The target was a DUF4314 domain-containing protein from Bacillota, modelled with this sequence: MNLNIERIKEKYPVGTRIKLKYMDDDYAVPSGTCGAVDFVDDEGQIHMLWDNGRTLALIDGLDDFEIIDIEKGIKI

The starting binder was an antibody Fv: VH: EVTLKESGPALVKPTQTLTLTCTFSGFSLNTRRTSIGWIRQPPGKALEWLANIYYGSAKFYNPSLKNRLTISKDTSKNQVVLTMTNMDPVDTATYYCARAVGDLIDVWGQGTMVTVSS VL: DIQMTQSPSSLSASVGDRVTITCLASEDIDNNLAWYQQKPGKAPKLLIYAASKLESGVPSRFSGSGSGTDYTLTISSLQPEDFATYYCQQNYKKPYTFGGGTKVEIK

Predicted structure:
Amino acid sequence: MNLNIERIKEKYPVGTRIKLKYMDDDYAVPSGTCGAVDFVDDEGQIHMLWDNGRTLALIDGLDDFEIIDIEKGIKI
Amino acid sequence: EVTLKESGPALVKPTQTLTLTCTFSGFSLNTRRTSIGWIRQPPGKALEWLANIYYGSAKFYNPSLKNRLTISKDTSKNQVVLTMTNMDPVDTATYYCARAVGDLIDVWGQGTMVTVSS
Amino acid sequence: DIQMTQSPSSLSASVGDRVTITCLASEDIDNNLAWYQQKPGKAPKLLIYAASKLESGVPSRFSGSGSGTDYTLTISSLQPEDFATYYCQQNYKKPYTFGGGTKVEIK
Repeated sequence: MNLNIERIKEKYPVGTRIKLKYMDDDYAVPSGTCGAVDFVDDEGQIHMLWDNGRTLALIDGLDDFEIIDIEKGIKI
Repeated sequence: EVTLKESGPALVKPTQTLTLTCTFSGFSLNTRRTSIGWIRQPPGKALEWLANIYYGSAKFYNPSLKNRLTISKDTSKNQVVLTMTNMDPVDTATYYCARAVGDLIDVWGQGTMVTVSS
Repeated sequence: DIQMTQSPSSLSASVGDRVTITCLASEDIDNNLAWYQQKPGKAPKLLIYAASKLESGVPSRFSGSGSGTDYTLTISSLQPEDFATYYCQQNYKKPYTFGGGTKVEIK
């Protein structure tokens, strides 16, 4: 689990475009919302600047989301 | 049982820096999306959110006060520390620490009254 | 910042009365609204989250409703322990902001 934090930081650099499918939270960001990665913290949570103004972080392996800006050569 | 307790000075002089400590128990800050935040309430006035900090050290501040606030944690002691610089009589308030899960503040400490006066 | 306008600022009521308190957000907050009860000298206590969901251990006489910008807390039959100040709070986006409070007093 903690061994993957550096992999998460490499996979989700600042500015990576994300589309949310499902977030496991009582105050979840709505499914289908898009946003950009702000930073990945020391516990691997992916802090977001969601296009709707929310900032709630993603948890890789719990929440369901996809990278969406592939014209810049970033493969999913 | 989840508990949070604030500690710090009851009286601060104008221009001094306030340091408040929140000591918590009954939960782990390493639970996903769990944070500890600070909220203040001037006597007879509305509550104002100040800051919160996550286990991964992500920090968020009220933009109106961001130049005056620093939040930090010591997970070995189950403590979160808030500092607020350049205190003024208008900063007189009860200061609460609180747990949040995601964006929801669900458990509050009992609060500590801080008076700023000469 | 999202402004939260709460009304009334105070009200007087008798035990058994139905009480309603309203909260208006300056923009759509998509049900990201909580209600808190605060008694004198005590910390706020969470009653309602996500606009309408009752926190565990809170009596069923409390209910929340609303959507978009308009939200309501209802106490269906006021009890002696319900005399307190009530606050709404949006947690849709930072900075999180609170309503000005509604003090519920004994008539």

The site was a largely acidic patch of target loops, with Phe39, Asp41, Gln45 and His47 contributed by strands. In the starting model, the heavy chain (HC) brought CDR-H1 against target Asp25, Ile59 and Asp63, and CDR-H2 against the stretch from Phe39 to His47. The light chain (LC) surrounded target Tyr27 and reached the loop from Gly53 to Thr55. Antibody residues are marked HC or LC and numbered sequentially along each chain. All structures here were predicted, and every change in binding was computed from them rather than measured. Each trial was made on, and compared with, the best design so far, called the parent.

Trial 1, HC R32K, was computed to be neutral, and the parent was kept. HC Arg32 had rested on target Ile59 and Leu62. The lysine stayed on Ile59 but left Leu62, forming a salt bridge with target Asp24 and a hydrogen bond to its backbone. The polar gain may simply have offset the lost packing.

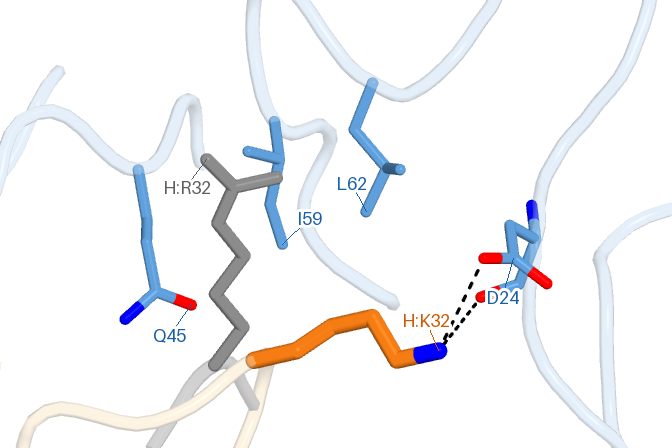
HC R32K with target Asp24, Gln45, Ile59 and Leu62, showing the old side chain in gray, the new one in orange and the target residues in blue. In every panel, a dashed line is a polar contact in that particular model; the text counts only contacts that most of the models share.

In trial 2, HC Y55G was computed to be favorable and became the parent. The tyrosine in CDR-H2 had leaned on target Glu43, which the glycine hardly reached. With the ring gone, however, HC Asn30 settled against Glu43, and the backbone of HC Arg33 gained a hydrogen bond to target Gln45. The bulky side chain had probably been holding CDR-H1 back, costing more than its own contact was worth.

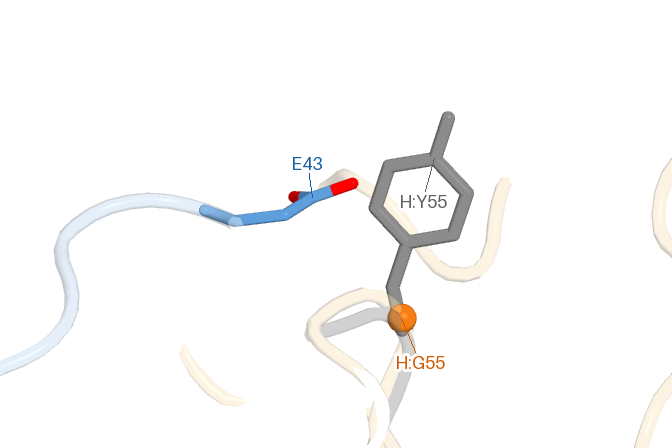
HC Y55G beside target Glu43.

Trial 3 combined HC R32Y/G56F, which was computed to be strongly unfavorable. In the parent, HC Arg32 lay on target Ile59 and Leu62, and HC Gly56 made a main-chain hydrogen bond with the backbone of target Asp42. The variant could not be placed reliably, so its contacts were unknown. Such a close backbone approach might leave no room for phenylalanine, but either mutation could have been responsible.

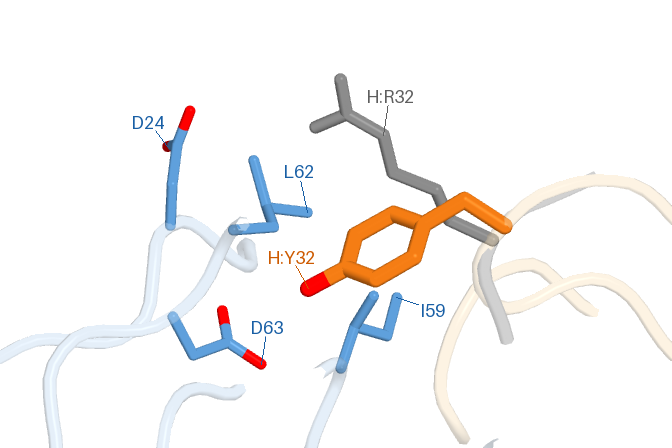
HC R32Y laid onto the parent's pose, with target Asp24, Ile59, Leu62 and Asp63.

For HC G56R/LC K93Q, in trial 4, the computed effect was also strongly unfavorable. No trustworthy complex emerged to show what became of the HC Gly56 bond to target Asp42, or of the contact between LC Lys93 and target Gly53. Arginine would complement the local negative charge, but it lacks glycine's small size and backbone freedom. Those may have mattered more, although the LC mutation could not be excluded.

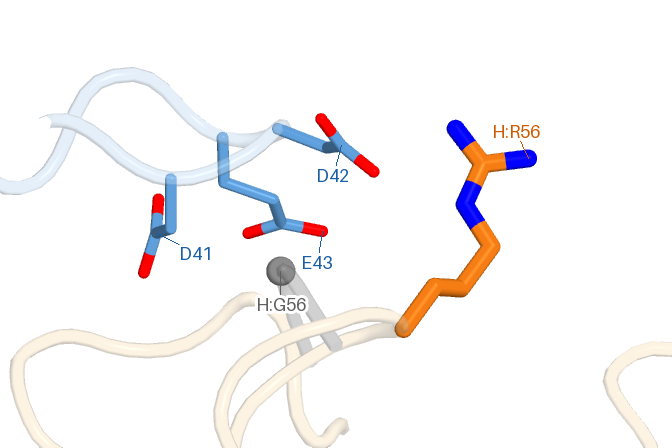
HC G56R superposed on the parent's pose, near target Asp41, Asp42 and Glu43.

Trial 5, LC Y92F, made no appreciable computed difference and was not kept. The phenylalanine lay against target Arg54 as the tyrosine had, though without the backbone hydrogen bond. Meanwhile LC Asn32 left target Tyr27 and hydrogen-bonded to Arg54. The hydroxyl appeared dispensable, and the rearranged contacts seemed to balance.

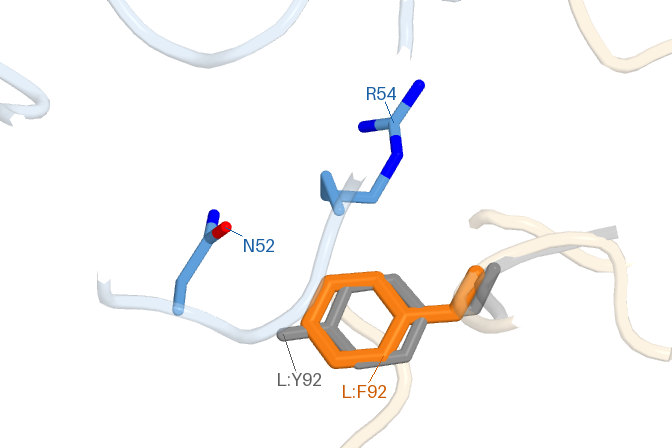
LC Y92F with target Asn52 and Arg54.

LC N32E, in trial 6, was computed to be highly unfavorable. The asparagine had sat against target Tyr27, and with glutamate the model found no convincing arrangement. A longer, charged side chain plausibly fitted badly beside that ring, particularly as target residues 24 to 26 were all aspartates.

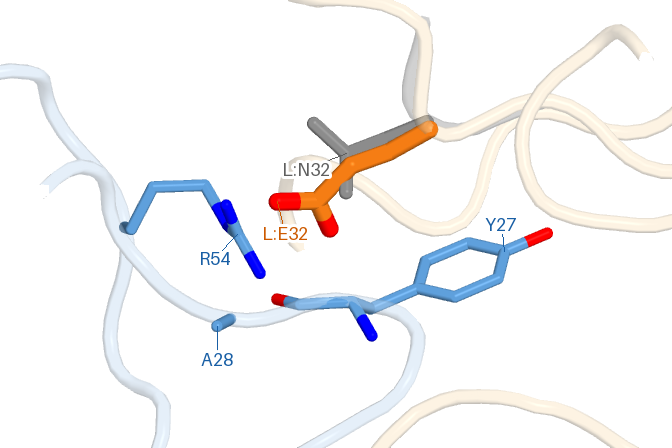
LC N32E laid onto the parent's pose, with target Tyr27, Ala28 and Arg54.

Trial 7 introduced HC G102S, which was computed to be about level with the parent and was set aside. The glycine in CDR-H3 had only grazed target Asp25 and Leu56, whereas serine hydrogen-bonded to Asp25. Elsewhere, HC Phe60 came off target His47, HC Asp103 lost its salt bridge to target Arg54, and LC Asn91 lost its hydrogen bond to target Tyr27. These losses may have cancelled the gain.

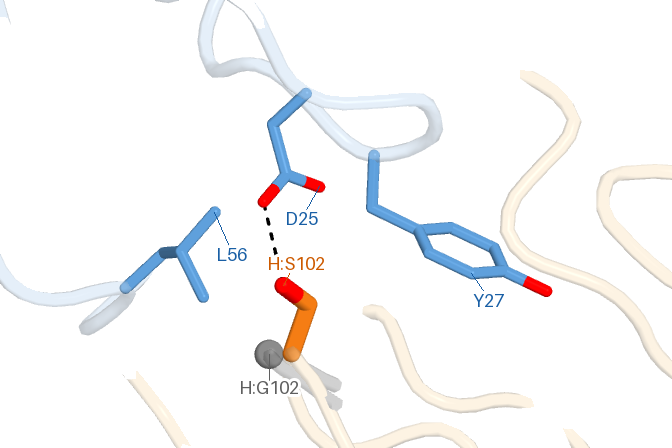
HC G102S with target Asp25, Tyr27 and Leu56.

In trial 8, HC D103G/LC N91F was computed to be very unfavorable. The mutations removed the carboxylate that paired with target Arg54 and the amide that bonded to target Tyr27, and no dependable pose resulted. Those polar links had also disappeared in trial 7 without net harm, so crowding of Tyr27 or a more flexible CDR-H3 seemed likelier causes. The trial could not distinguish them.

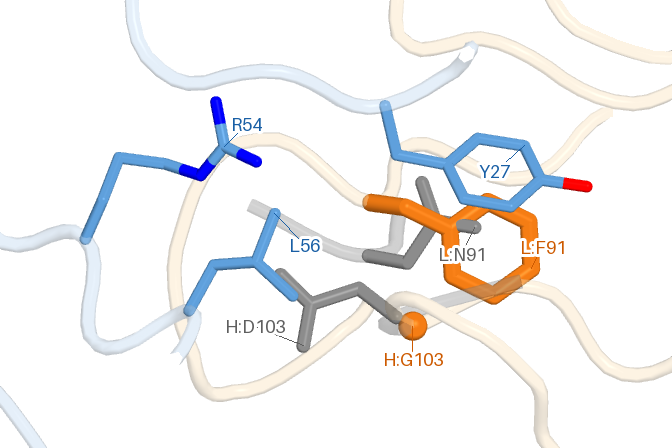
LC N91F and HC D103G with target Tyr27, Arg54 and Leu56.

Trial 9, HC S57N/G102S, was computed to be favorable, and both mutations were carried forward. HC Ser102 again bonded to target Asp25, and the HC Asp103 salt bridge and LC Asn91 hydrogen bond were again lost, but this time HC Phe60 stayed on target His47. Since G102S alone had been neutral on the same parent, S57N evidently contributed, by itself or together with it. Its own contacts did not explain how, for HC Asn57 merely brushed target Asp42, just as the serine had.

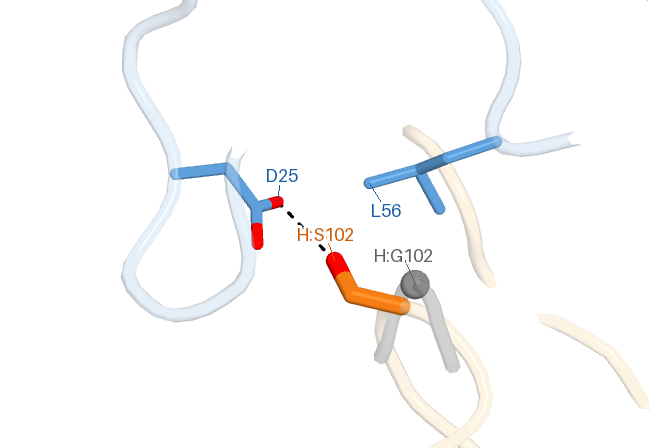
HC G102S with target Asp25 and Leu56.

Trial 10 made HC T31A, a change computed to be favorable and taken into the parent. The threonine had no persistent contact with the target, and the alanine only just reached target Gln45. Direct contacts gave no clear reason, though a smaller residue might have helped CDR-H1 present its neighboring arginines.

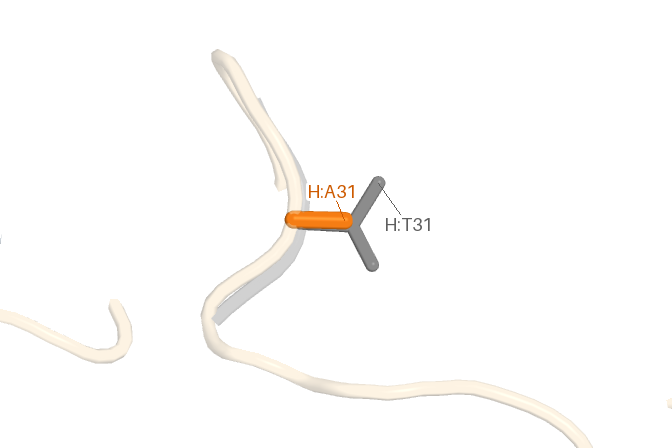
HC T31A, with no target residue near enough to be drawn.

The pair in trial 11, HC Y54E/LC Y92T, was computed to be unfavorable. HC Tyr54 had packed against target His47 in the parent. The glutamate instead hydrogen-bonded to target Gln45, but sat close to the like charge of target Asp41. LC Thr92 preserved the tyrosine's packing and backbone bond with target Arg54. HC Ser102 gained contact with target Leu56, while HC Phe60 left target Phe39 and LC Lys93 lost a bond to the backbone of target Asn52. Trading aromatic packing for repulsion was a plausible cause, though neither mutation was tested alone.

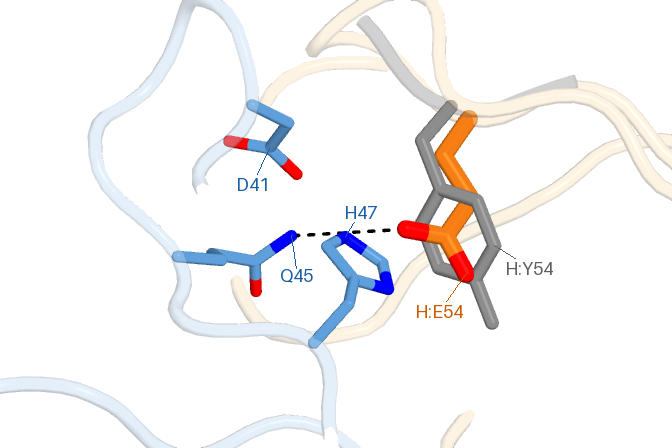
HC Y54E with target Asp41, Gln45 and His47.

Trial 12, HC G55D, was likewise computed to be unfavorable. Where glycine had left space, aspartate pressed a negative charge against target Glu43, and HC Asn30 lost its contact there. Asn30 thus packed against Glu43 with glycine at HC position 55 but not with tyrosine or aspartate, suggesting that the space was best left open.

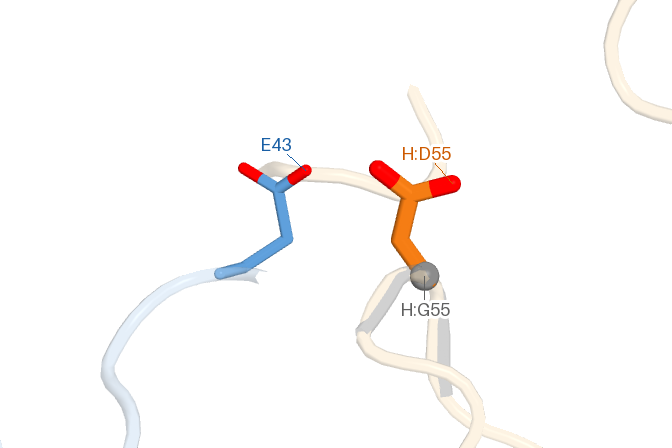
HC G55D beside target Glu43.

With HC R33M in trial 13, the computed change was sharply unfavorable. The arginine had lain across target Met23, Leu56 and Ile59, formed salt bridges with Asp25 and Asp63, and bonded to the backbone of Ala57, while its own backbone engaged Gln45. The variant had no credible docked pose. Methionine can mimic arginine's nonpolar stem but not its charged, hydrogen-bonding tip, so that tip was probably an anchor of the interface.

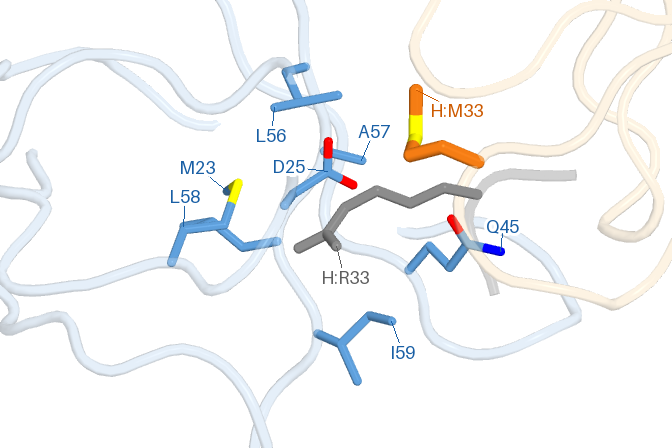
HC R33M among target Met23, Asp25, Gln45, Leu56, Ala57, Leu58 and Ile59.

Trial 14, HC S102H, was computed to be strongly unfavorable too. It removed the hydroxyl that bonded to target Asp25, and the complex could no longer be modelled with confidence. Glycine had been tolerated without that bond, so the bulk of histidine was the more likely problem.

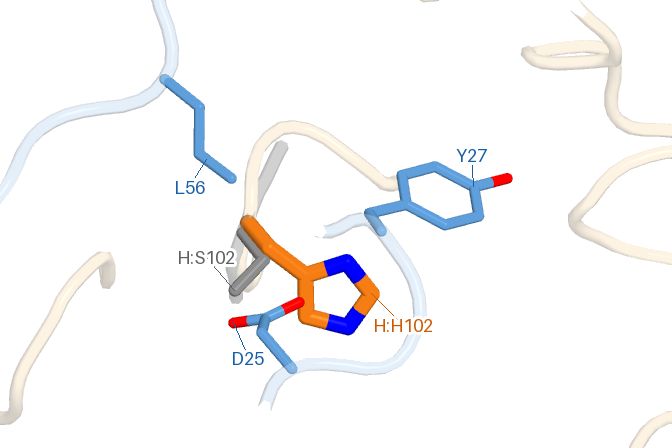
HC S102H with target Asp25, Tyr27 and Leu56.

In trial 15, HC D103E was computed to be favorable and joined the parent. The aspartate, no longer paired with target Arg54, had been left skimming target Leu56. Glutamate packed against Leu56 and hydrogen-bonded to target Thr55. LC Tyr49 also gained packing against target Tyr27, while LC Lys93 lost its bond to the backbone of target Asn52. With the charge unchanged, the benefit presumably came from the reach of an extra methylene.

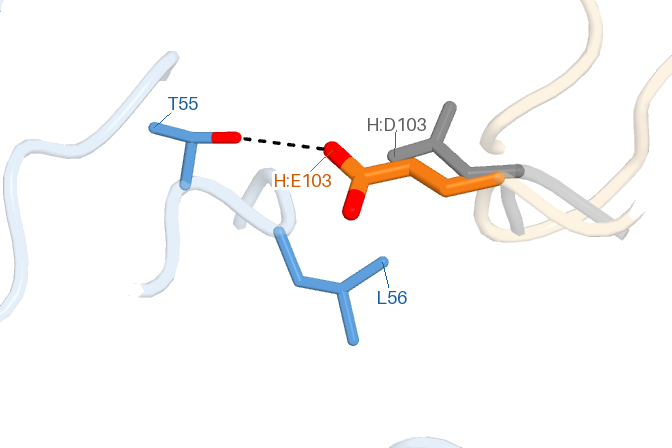
HC D103E with target Thr55 and Leu56.

Trial 16 paired HC G56R/LC Y49V and was computed to be unfavorable by a wide margin. The arginine lay against target Asp41 and Asp42 without forming a salt bridge, and the glycine's backbone bond to Asp42 was gone. LC Tyr49 had covered target Asp26 and Tyr27, whereas valine scarcely reached Tyr27, and HC Ser102 and LC Ala50 also lost their packing on that residue. Separate parts of the interface suffered at once, so the cost could not be assigned to either mutation.

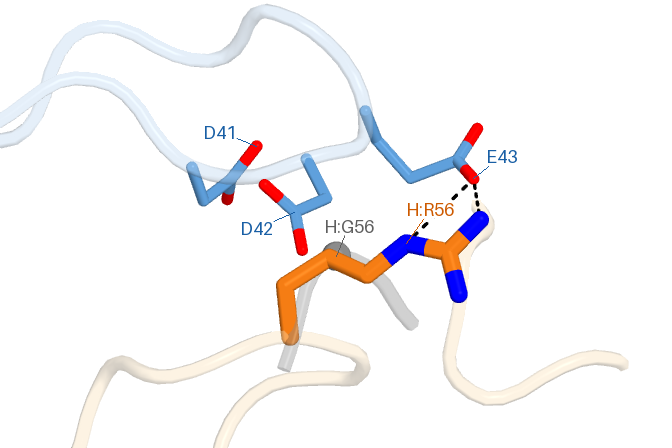
HC G56R with target Asp41, Asp42 and Glu43.

LC K94Y, in trial 17, was computed to be unfavorable. The lysine had hydrogen-bonded to target Thr55, while the tyrosine only rested against it. Ring packing was apparently a poor substitute for a polar bond at this small residue.

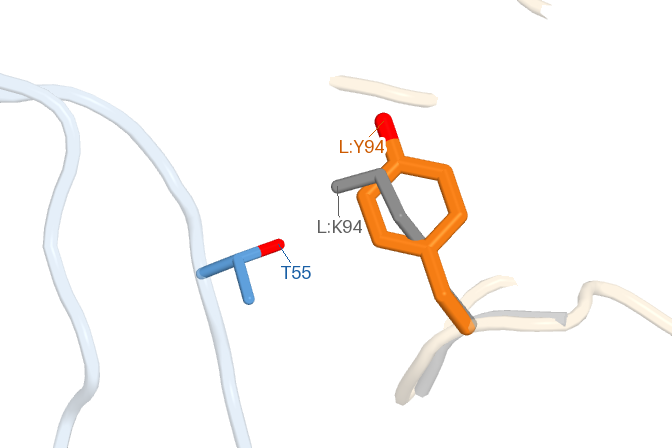
LC K94Y beside target Thr55.

The best design was therefore the one from trial 15, carrying HC T31A/Y55G/S57N/G102S/D103E with an unchanged LC. Its binding was computed to be far more favorable than that of the starting Fv, and its interface was predicted with confidence.

Its sequence was: VH: EVTLKESGPALVKPTQTLTLTCTFSGFSLNARRTSIGWIRQPPGKALEWLANIYGGNAKFYNPSLKNRLTISKDTSKNQVVLTMTNMDPVDTATYYCARAVSELIDVWGQGTMVTVSS VL: DIQMTQSPSSLSASVGDRVTITCLASEDIDNNLAWYQQKPGKAPKLLIYAASKLESGVPSRFSGSGSGTDYTLTISSLQPEDFATYYCQQNYKKPYTFGGGTKVEIK

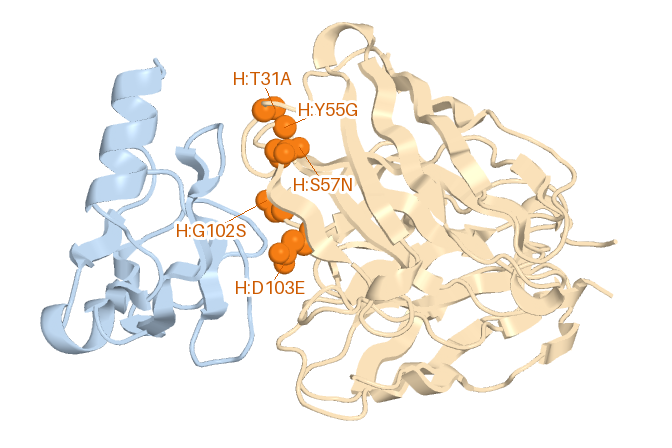
The whole final complex, with the target in pale blue, the binder in pale orange and the side chains that differ from the start as orange spheres.

Against this target, the predictions favored an arginine at HC 33, bridging target Asp25 and Asp63 across a nonpolar patch, with arginine or lysine beside it at HC 32. They also favored a close enclosure of target Tyr27, formed in the best design by LC Asn32, Tyr49, Ala50 and Asn91 with HC Ser102 and Leu104. On the strands, the preferred designs kept aromatic HC Tyr54 and Phe60 against target His47, with Phe60 also on Phe39.

Small residues were favored at the close approaches: alanine at HC 31, glycine at HC 55 and probably 56, and serine at HC 102 when accompanied by HC Asn57. Target Thr55 was best served by long polar partners, HC Glu103 and LC Lys94. The predictions argued against losing the charge at HC 33, adding bulk at HC 102, or placing carboxylates beside the target's acidic loops, as at LC 32, HC 55 and possibly HC 54. Large residues at HC 56 also appeared best avoided, even positively charged ones, although they were only tried alongside other mutations.